# Designing a nanobody against a carboxymuconolactone decarboxylase-like protein

The target is a carboxymuconolactone decarboxylase-like domain-containing protein from Eubacteriales.

Target sequence: MEGVNPMETGQLIKKFTKEGNRKLDKEYSGTRKAIYQLAFEKTREYMRVGDVGLGPDEREILTILIANSMMQSFSLGYGIGKVEGLTNRQIHL

Starting nanobody, numbered sequentially along the chain: DVQLQESGGGLVQAGGSLRLSCAASGSVLRFFSMGWWRQAPGKEREFVARILINDSTELADSVKGRFTISIDSAENTLALQMNRLKPEDTAVYYCFARNLRKYWGQGTQVTVSS

Every structure and binding outcome here comes from computational prediction rather than measurement.

## Tryptophan in place of Ile53

Q: If the binder carried tryptophan in place of Ile53, in its CDR2 loop, would predicted binding get stronger?

A: Yes, it would. Ile53 lies against the target's Arg32 and Tyr36, whereas tryptophan spans Lys33, Tyr36 and Gln37. Its broad ring probably covers this helical surface better. The backbone of binder Leu29 also gains a hydrogen bond to target Arg32. This mutant becomes the parent, the best design so far, on which further swaps are made and judged.

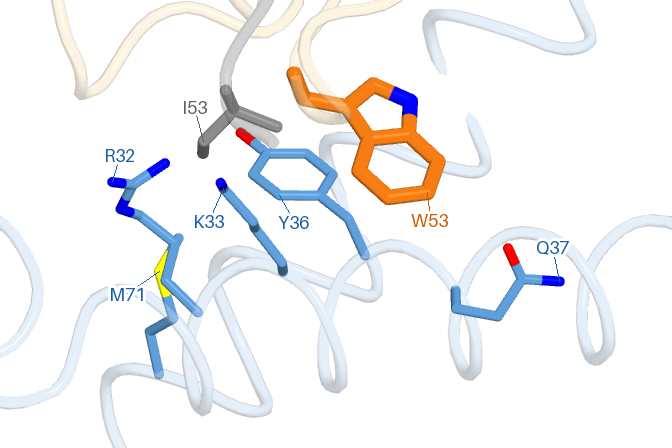
Tryptophan (orange) in place of Ile53 (gray), with target Arg32, Lys33, Tyr36 and Gln37 (blue). Each close-up shows one of several predicted models, with close polar atoms joined by dashes; the text counts only contacts that most of the models share.

## Glycine in place of Leu29

Q: Glycine in place of Leu29, in CDR1: keep or toss, binding-wise?

A: Either, since predicted binding is about the same. This position bonds to target Arg32 through its backbone, which glycine can do equally well, so the leucine side chain seems dispensable. Binder Arg30 adds a backbone hydrogen bond to target Tyr36, while Trp53 loses touch with target Lys33. The parent stays.

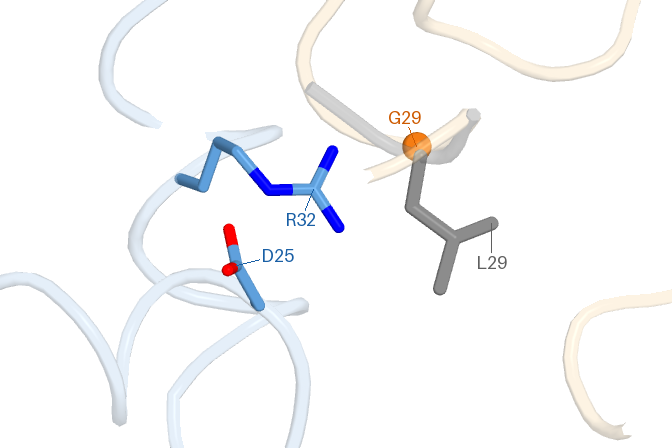
Glycine in place of Leu29, with target Asp25 and Arg32.

## Asparagine in place of Arg30, tyrosine in place of Asp55

Q: With asparagine in place of Arg30 (CDR1) and tyrosine in place of Asp55 (CDR2), is the mutant a tighter or a looser binder than the parent?

A: Far looser, by prediction. Arg30 hydrogen-bonds to target Asn21 and forms a salt bridge with Asp25, while binder Asp55 pairs with target Lys33. The replacements still hydrogen-bond to Asp25 and Lys33, but the charge pairing and the reach to Asn21 are gone. Those losses may outweigh several new contacts, though neither swap can be blamed alone. Both are dropped.

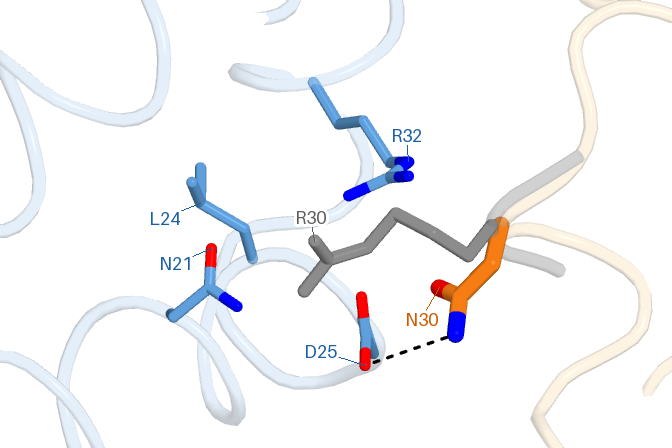
Asparagine in place of Arg30, with target Asn21, Leu24, Asp25 and Arg32.

## Glutamate in place of Arg50

Q: Would glutamate in place of Arg50, in CDR2, hurt how this binder sticks to the target?

A: Yes, it is predicted to hurt. Arg50 forms a salt bridge with target Glu60, and the swap puts a negative charge beside that same acid. Attraction presumably turns into repulsion, and the parent keeps its arginine.

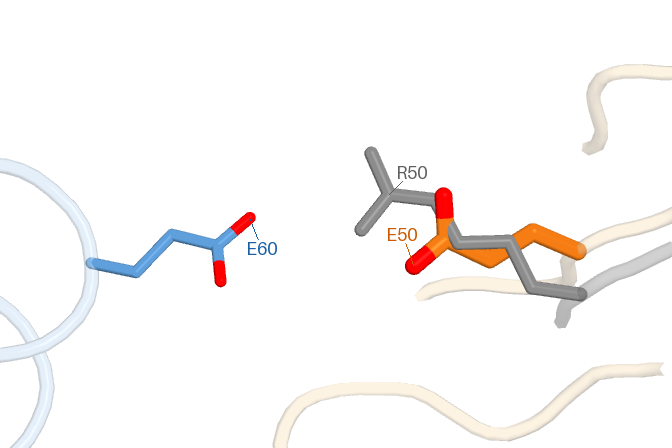
Glutamate in place of Arg50, with target Glu60.

## Tyrosine in place of Leu29

Q: Should I prioritize tyrosine in place of Leu29 when choosing which binders to make?

A: There is no particular reason to, as computed binding hardly changes. Tyrosine only grazes target Asp25 and Arg32, and the backbone bond to Arg32 disappears. Binder Arg30 loses its links to target Asn21 and Asp25, while binder Ser27 gains contact with Asp25, perhaps compensating. The parent is unchanged.

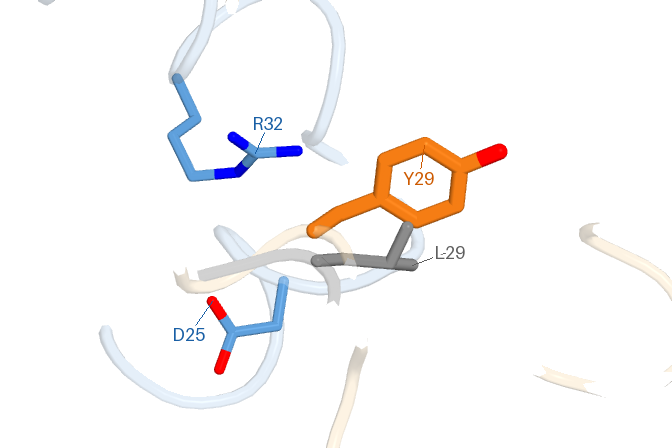
Tyrosine in place of Leu29, with target Asp25 and Arg32.

## Histidine in place of Leu29, leucine in place of Phe32

Q: If CDR1 carried histidine in place of Leu29 and leucine in place of Phe32, would predicted binding get stronger?

A: Yes, it would. Histidine keeps the backbone bond to target Arg32 and rests its polar ring against Asp25 and Arg32. Leucine meets target Tyr36, Glu60 and Ile64, just as phenylalanine does. Binder Ser27 gains a hydrogen bond to target Asp25, although Arg50 loses its salt bridge with target Glu60. This mutant cannot divide the credit between the swaps, and both pass into the new parent.

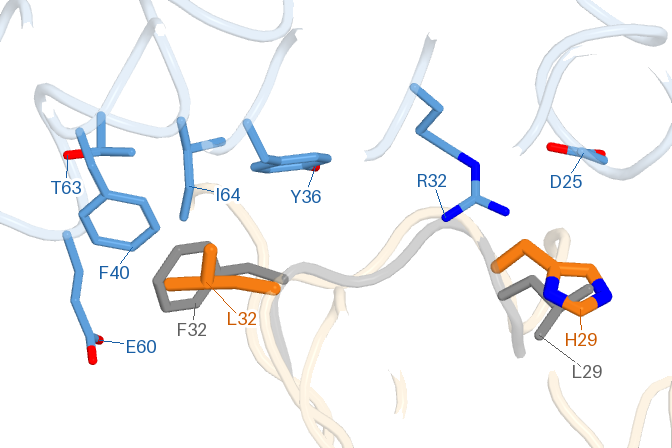
Histidine in place of Leu29 and leucine in place of Phe32, with target Asp25, Arg32, Tyr36, Glu60 and Ile64.

## Arginines in place of Phe31 and Leu100

Q: Arginine in place of both Phe31 (CDR1) and Leu100 (CDR3): keep or toss?

A: Toss, because predicted binding is far worse. The mutant yields no reliable bound arrangement, so its contacts cannot be read. In the parent, Phe31 merely brushes target Tyr36, while Leu100 sits on target Ile64 and Leu65. A charge on that greasy patch could be costly, but either arginine might be responsible.

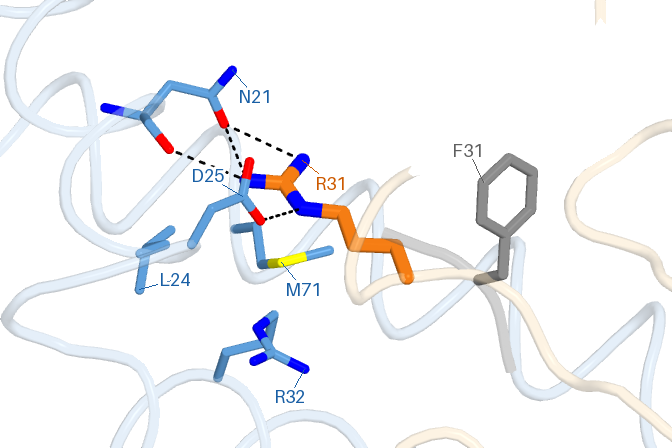
Arginine in place of Phe31, with target Asn21, Leu24, Asp25, Arg32 and Met71.

## Asparagine in place of Phe31

Q: With asparagine in place of Phe31, is the mutant a tighter or a looser binder than the parent?

A: Tighter, according to the prediction. Asparagine makes as little contact with target Tyr36 as phenylalanine does, so its own contacts do not explain the gain. Neighboring Arg30 now leans on target Met71, which hints at an indirect effect on the loop. This mutant becomes the parent.

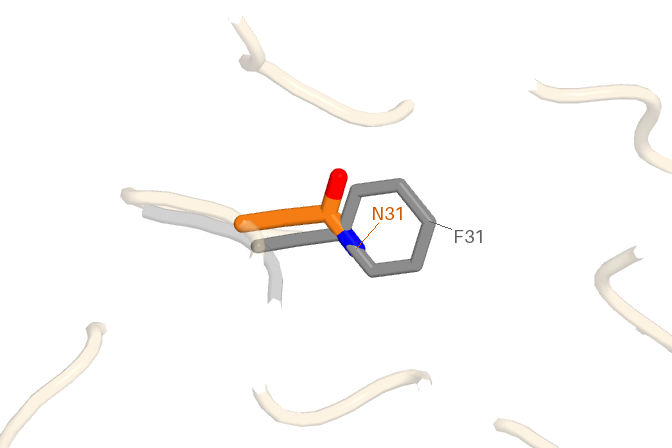
Asparagine in place of Phe31, with no target residue near enough to be drawn.

## Lysine in place of Ser27, phenylalanine in place of Leu100

Q: Would lysine in place of Ser27 (CDR1), together with phenylalanine in place of Leu100, hurt binding?

A: Yes, the pair is predicted to hurt badly. Serine hydrogen-bonds to target Asp25, which lysine scarcely reaches despite its complementary charge. Binder His29 also slips off Asp25, and Arg30 off target Met71. Phenylalanine covers target Ile64 and Leu65 as leucine does. The visible losses are in CDR1, but the bulkier ring could contribute too. Neither swap is kept.

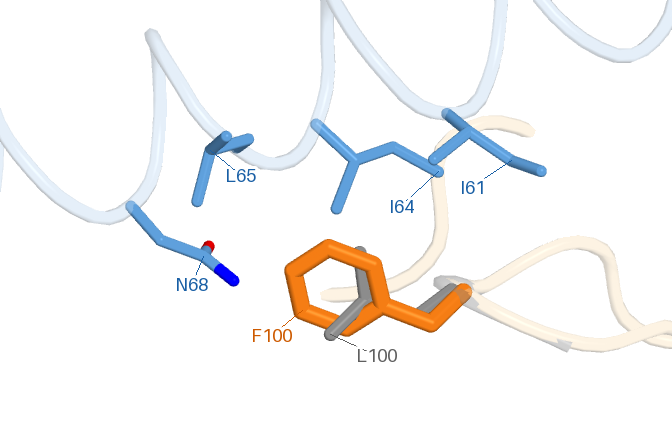
Phenylalanine in place of Leu100, with target Ile61, Ile64, Leu65 and Asn68.

## Glutamate in place of Asp55

Q: Should I prioritize glutamate in place of Asp55?

A: Not especially, since modelled binding stays about level. Both acids form a salt bridge with target Lys33, and the longer glutamate also lies against it. Side-chain length seems to matter little while the charge is preserved. The parent retains Asp55.

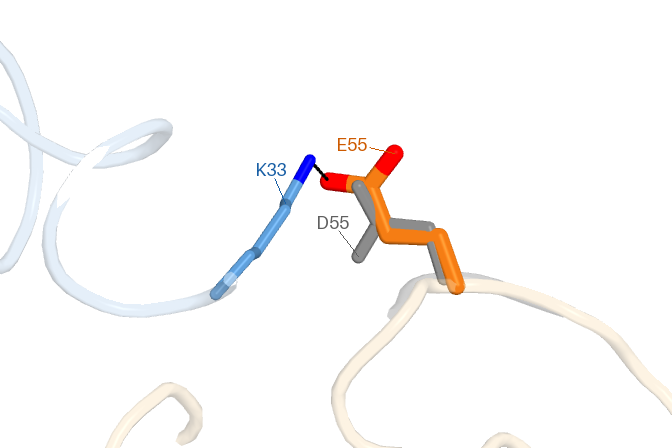
Glutamate in place of Asp55, with target Lys33.

## Leucines in place of Asn31 and Trp53

Q: If the binder carried leucine in place of both Asn31 and Trp53, would predicted binding get stronger?

A: No, it would weaken greatly. Trp53 in this parent covers target Lys33, Tyr36, Gln37 and Phe40, of which leucine retains only Tyr36. Leu31 finds no lasting contact. Binder Ser33 and Arg50 engage target Glu60, but Arg98 loses its salt bridge there, and CDR1 gives up contacts with target Asp25 and Arg32. The missing ring is a likely cause, though this pair does not isolate it. The parent stands.

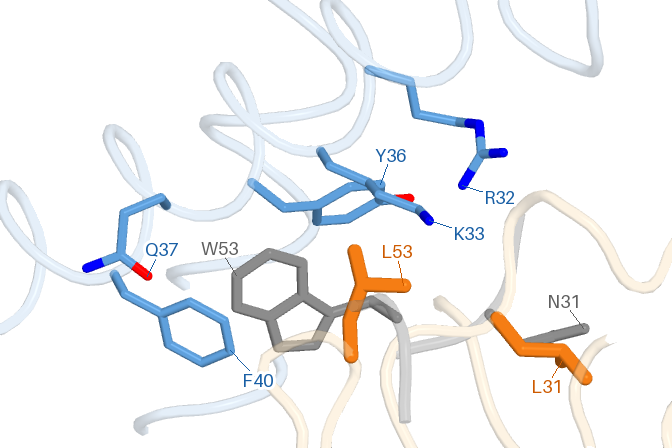
Leucines in place of Asn31 and Trp53, with target Lys33, Tyr36, Gln37 and Phe40.

## Aspartate in place of Leu32, methionine in place of Leu100

Q: Aspartate in place of Leu32, plus methionine in place of Leu100: keep or toss?

A: Toss, as predicted binding worsens. Leu32 nestles among target Tyr36, Phe40, Glu60 and Ile64. Aspartate keeps only the packing against Ile64 and brings a like charge close to Glu60, while Trp53 loses target Phe40. Methionine preserves contact with target Ile64 and Leu65 and adds Ile61. The acid is therefore the likelier culprit, although the swaps are not separated.

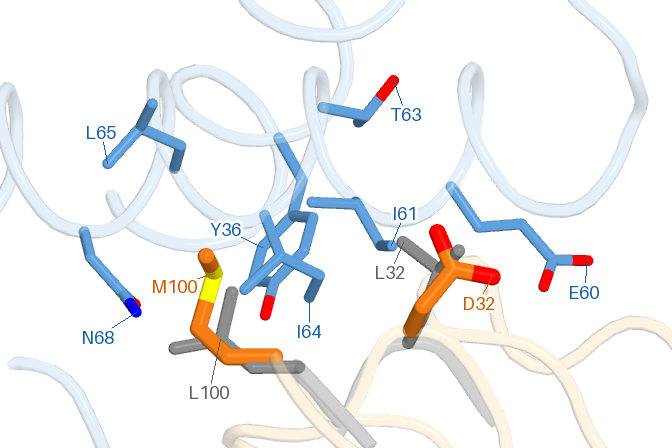
Aspartate in place of Leu32 and methionine in place of Leu100, with target Tyr36, Glu60, Ile61, Ile64 and Leu65.

## Tyrosine in place of Arg98

Q: With tyrosine in place of Arg98, in CDR3, is the mutant a tighter or a looser binder than the parent?

A: It is predicted to be much looser. Arg98 forms salt bridges with target Asp57 and Glu60, which neutral tyrosine cannot do. The mutant has no trustworthy modelled placement on the target, suggesting that this charge pairing anchors the complex. Arg98 stays.

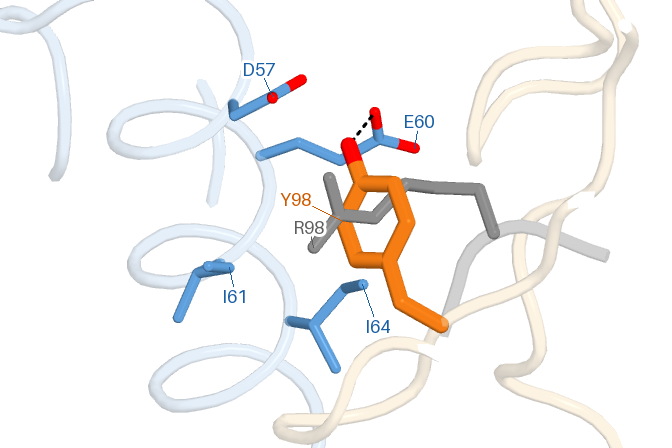
Tyrosine in place of Arg98, with target Asp57, Glu60, Ile61 and Ile64.

## Asparagine in place of Ser27

Q: Would asparagine in place of Ser27 hurt how the binder sticks?

A: Yes, computed binding drops. Asparagine touches target Asp25 without making serine's hydrogen bond, and binder His29 loses its contact with Asp25. As the lysine mutant also suggests, a longer polar side chain may fit less well here than a small hydroxyl. The parent keeps Ser27.

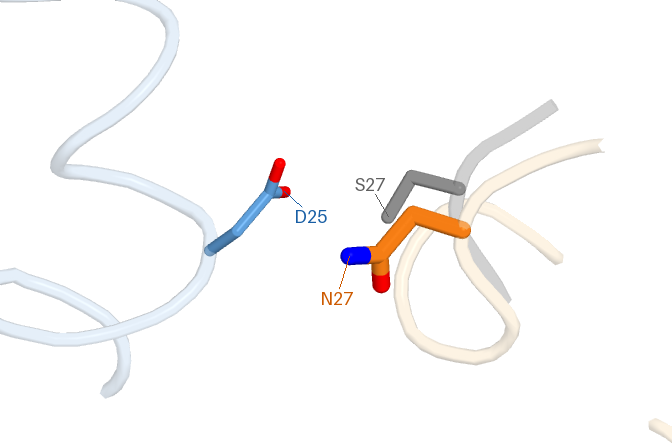
Asparagine in place of Ser27, with target Asp25.

## Serine in place of His29, phenylalanine in place of Leu32

Q: Should I prioritize serine in place of His29 combined with phenylalanine in place of Leu32?

A: No, deprioritize it, since predicted binding falls. Serine keeps the backbone bond to target Arg32 but lacks histidine's packing against Asp25 and Arg32. Phenylalanine meets target Tyr36, Glu60 and Ile64, yet both it and Trp53 miss Phe40. Binder Ser27 loses its hydrogen bond to target Asp25, while Arg50 regains its bridge to Glu60. Either swap could account for the decline, and neither is adopted.

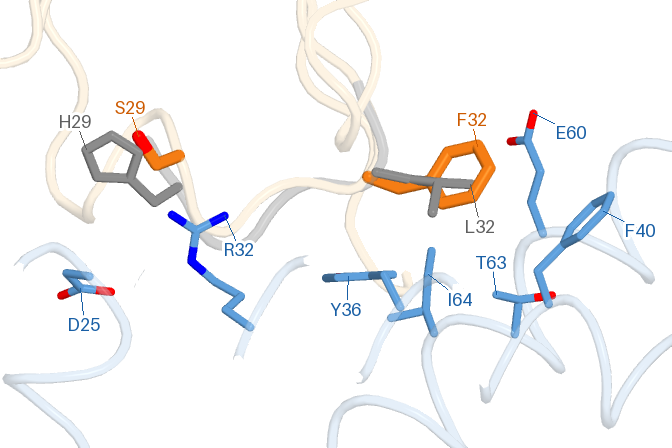
Serine in place of His29 and phenylalanine in place of Leu32, with target Asp25, Arg32, Tyr36, Phe40 and Ile64.

## Isoleucine in place of Trp53

Q: If the parent carried isoleucine in place of Trp53, would predicted binding get stronger?

A: No, it would be far weaker. Isoleucine touches target Tyr36 and Thr63, leaving Lys33, Gln37 and Phe40, and the whole binder shifts. Binder Asn31 and Ser33 find new partners, but Ser27 and His29 lose their hold on target Asp25. This single swap suggests that the large ring helps position the entire nanobody. Trp53 remains.

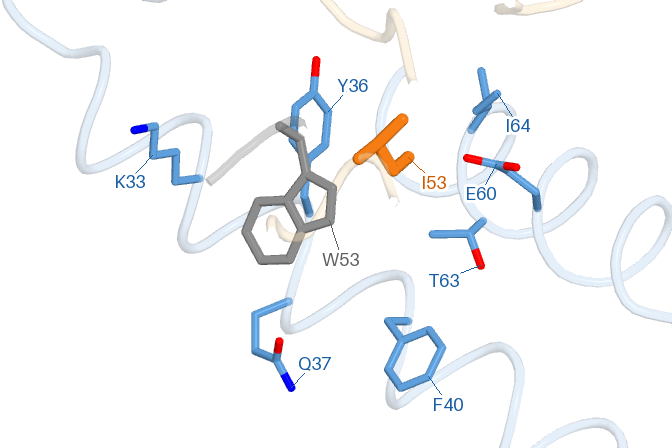
Isoleucine in place of Trp53, with target Lys33, Tyr36, Gln37, Phe40 and Thr63.

## Phenylalanine in place of Leu32

Q: Phenylalanine in place of Leu32, on its own: keep or toss?

A: Toss, because modelled binding worsens. Both side chains meet target Tyr36, Phe40, Glu60 and Ile64. However, binder His29 no longer packs against target Arg32, nor Arg98 against target Glu60, so the larger ring may nudge other residues out of place. With this swap isolated, leucine is the favored residue in this parent.

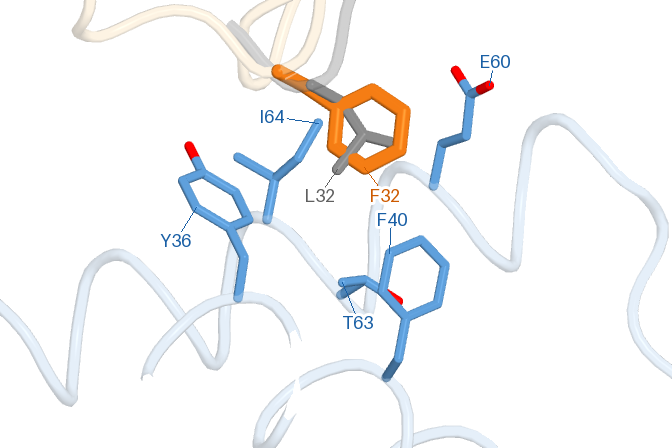
Phenylalanine in place of Leu32, with target Tyr36, Phe40, Glu60, Thr63 and Ile64.

## What this target wants from a binder

The best design overall carries histidine in place of Leu29, asparagine in place of Phe31, leucine in place of Phe32 and tryptophan in place of Ile53. It is predicted to bind far better than the starting nanobody, with a confidently modelled interface.

Final sequence: DVQLQESGGGLVQAGGSLRLSCAASGSVHRNLSMGWWRQAPGKEREFVARILWNDSTELADSVKGRFTISIDSAENTLALQMNRLKPEDTAVYYCFARNLRKYWGQGTQVTVSS

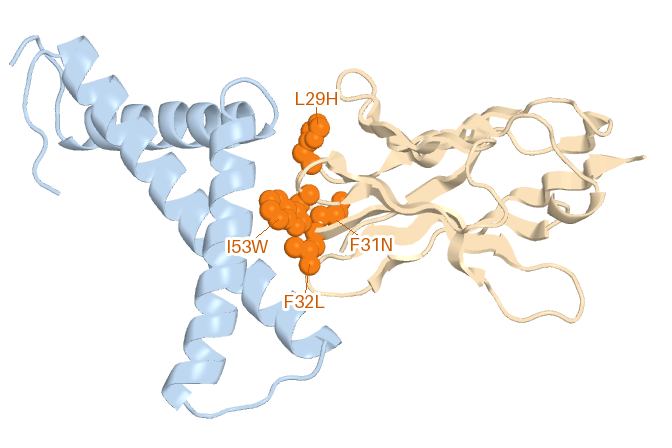
The final complex, with the target in pale blue, the binder in pale orange and the side chains changed from the start as orange spheres.

The predictions favor a hydrophobic center, with a broad tryptophan at binder position 53 and a compact leucine at 32 against target Tyr36 and Phe40. Binder Leu100 covers target Ile64 and Leu65, though it is never varied alone.

Around that center, they favor complementary charges: binder Arg98 facing target Asp57 and Glu60, and an acid at 55 facing target Lys33. Binder Lys102 also pairs with Asp57 but is untested. In CDR1, the preferred design gathers Ser27, His29 and Arg30 around target Asp25, although position 29 tolerates varied side chains in an earlier parent. Asparagine does better than phenylalanine at 31 despite minimal contact.

The predictions argue against shrinking Trp53, enlarging Ser27 or Leu32, removing the charge of Arg98, and placing acids near target Glu60.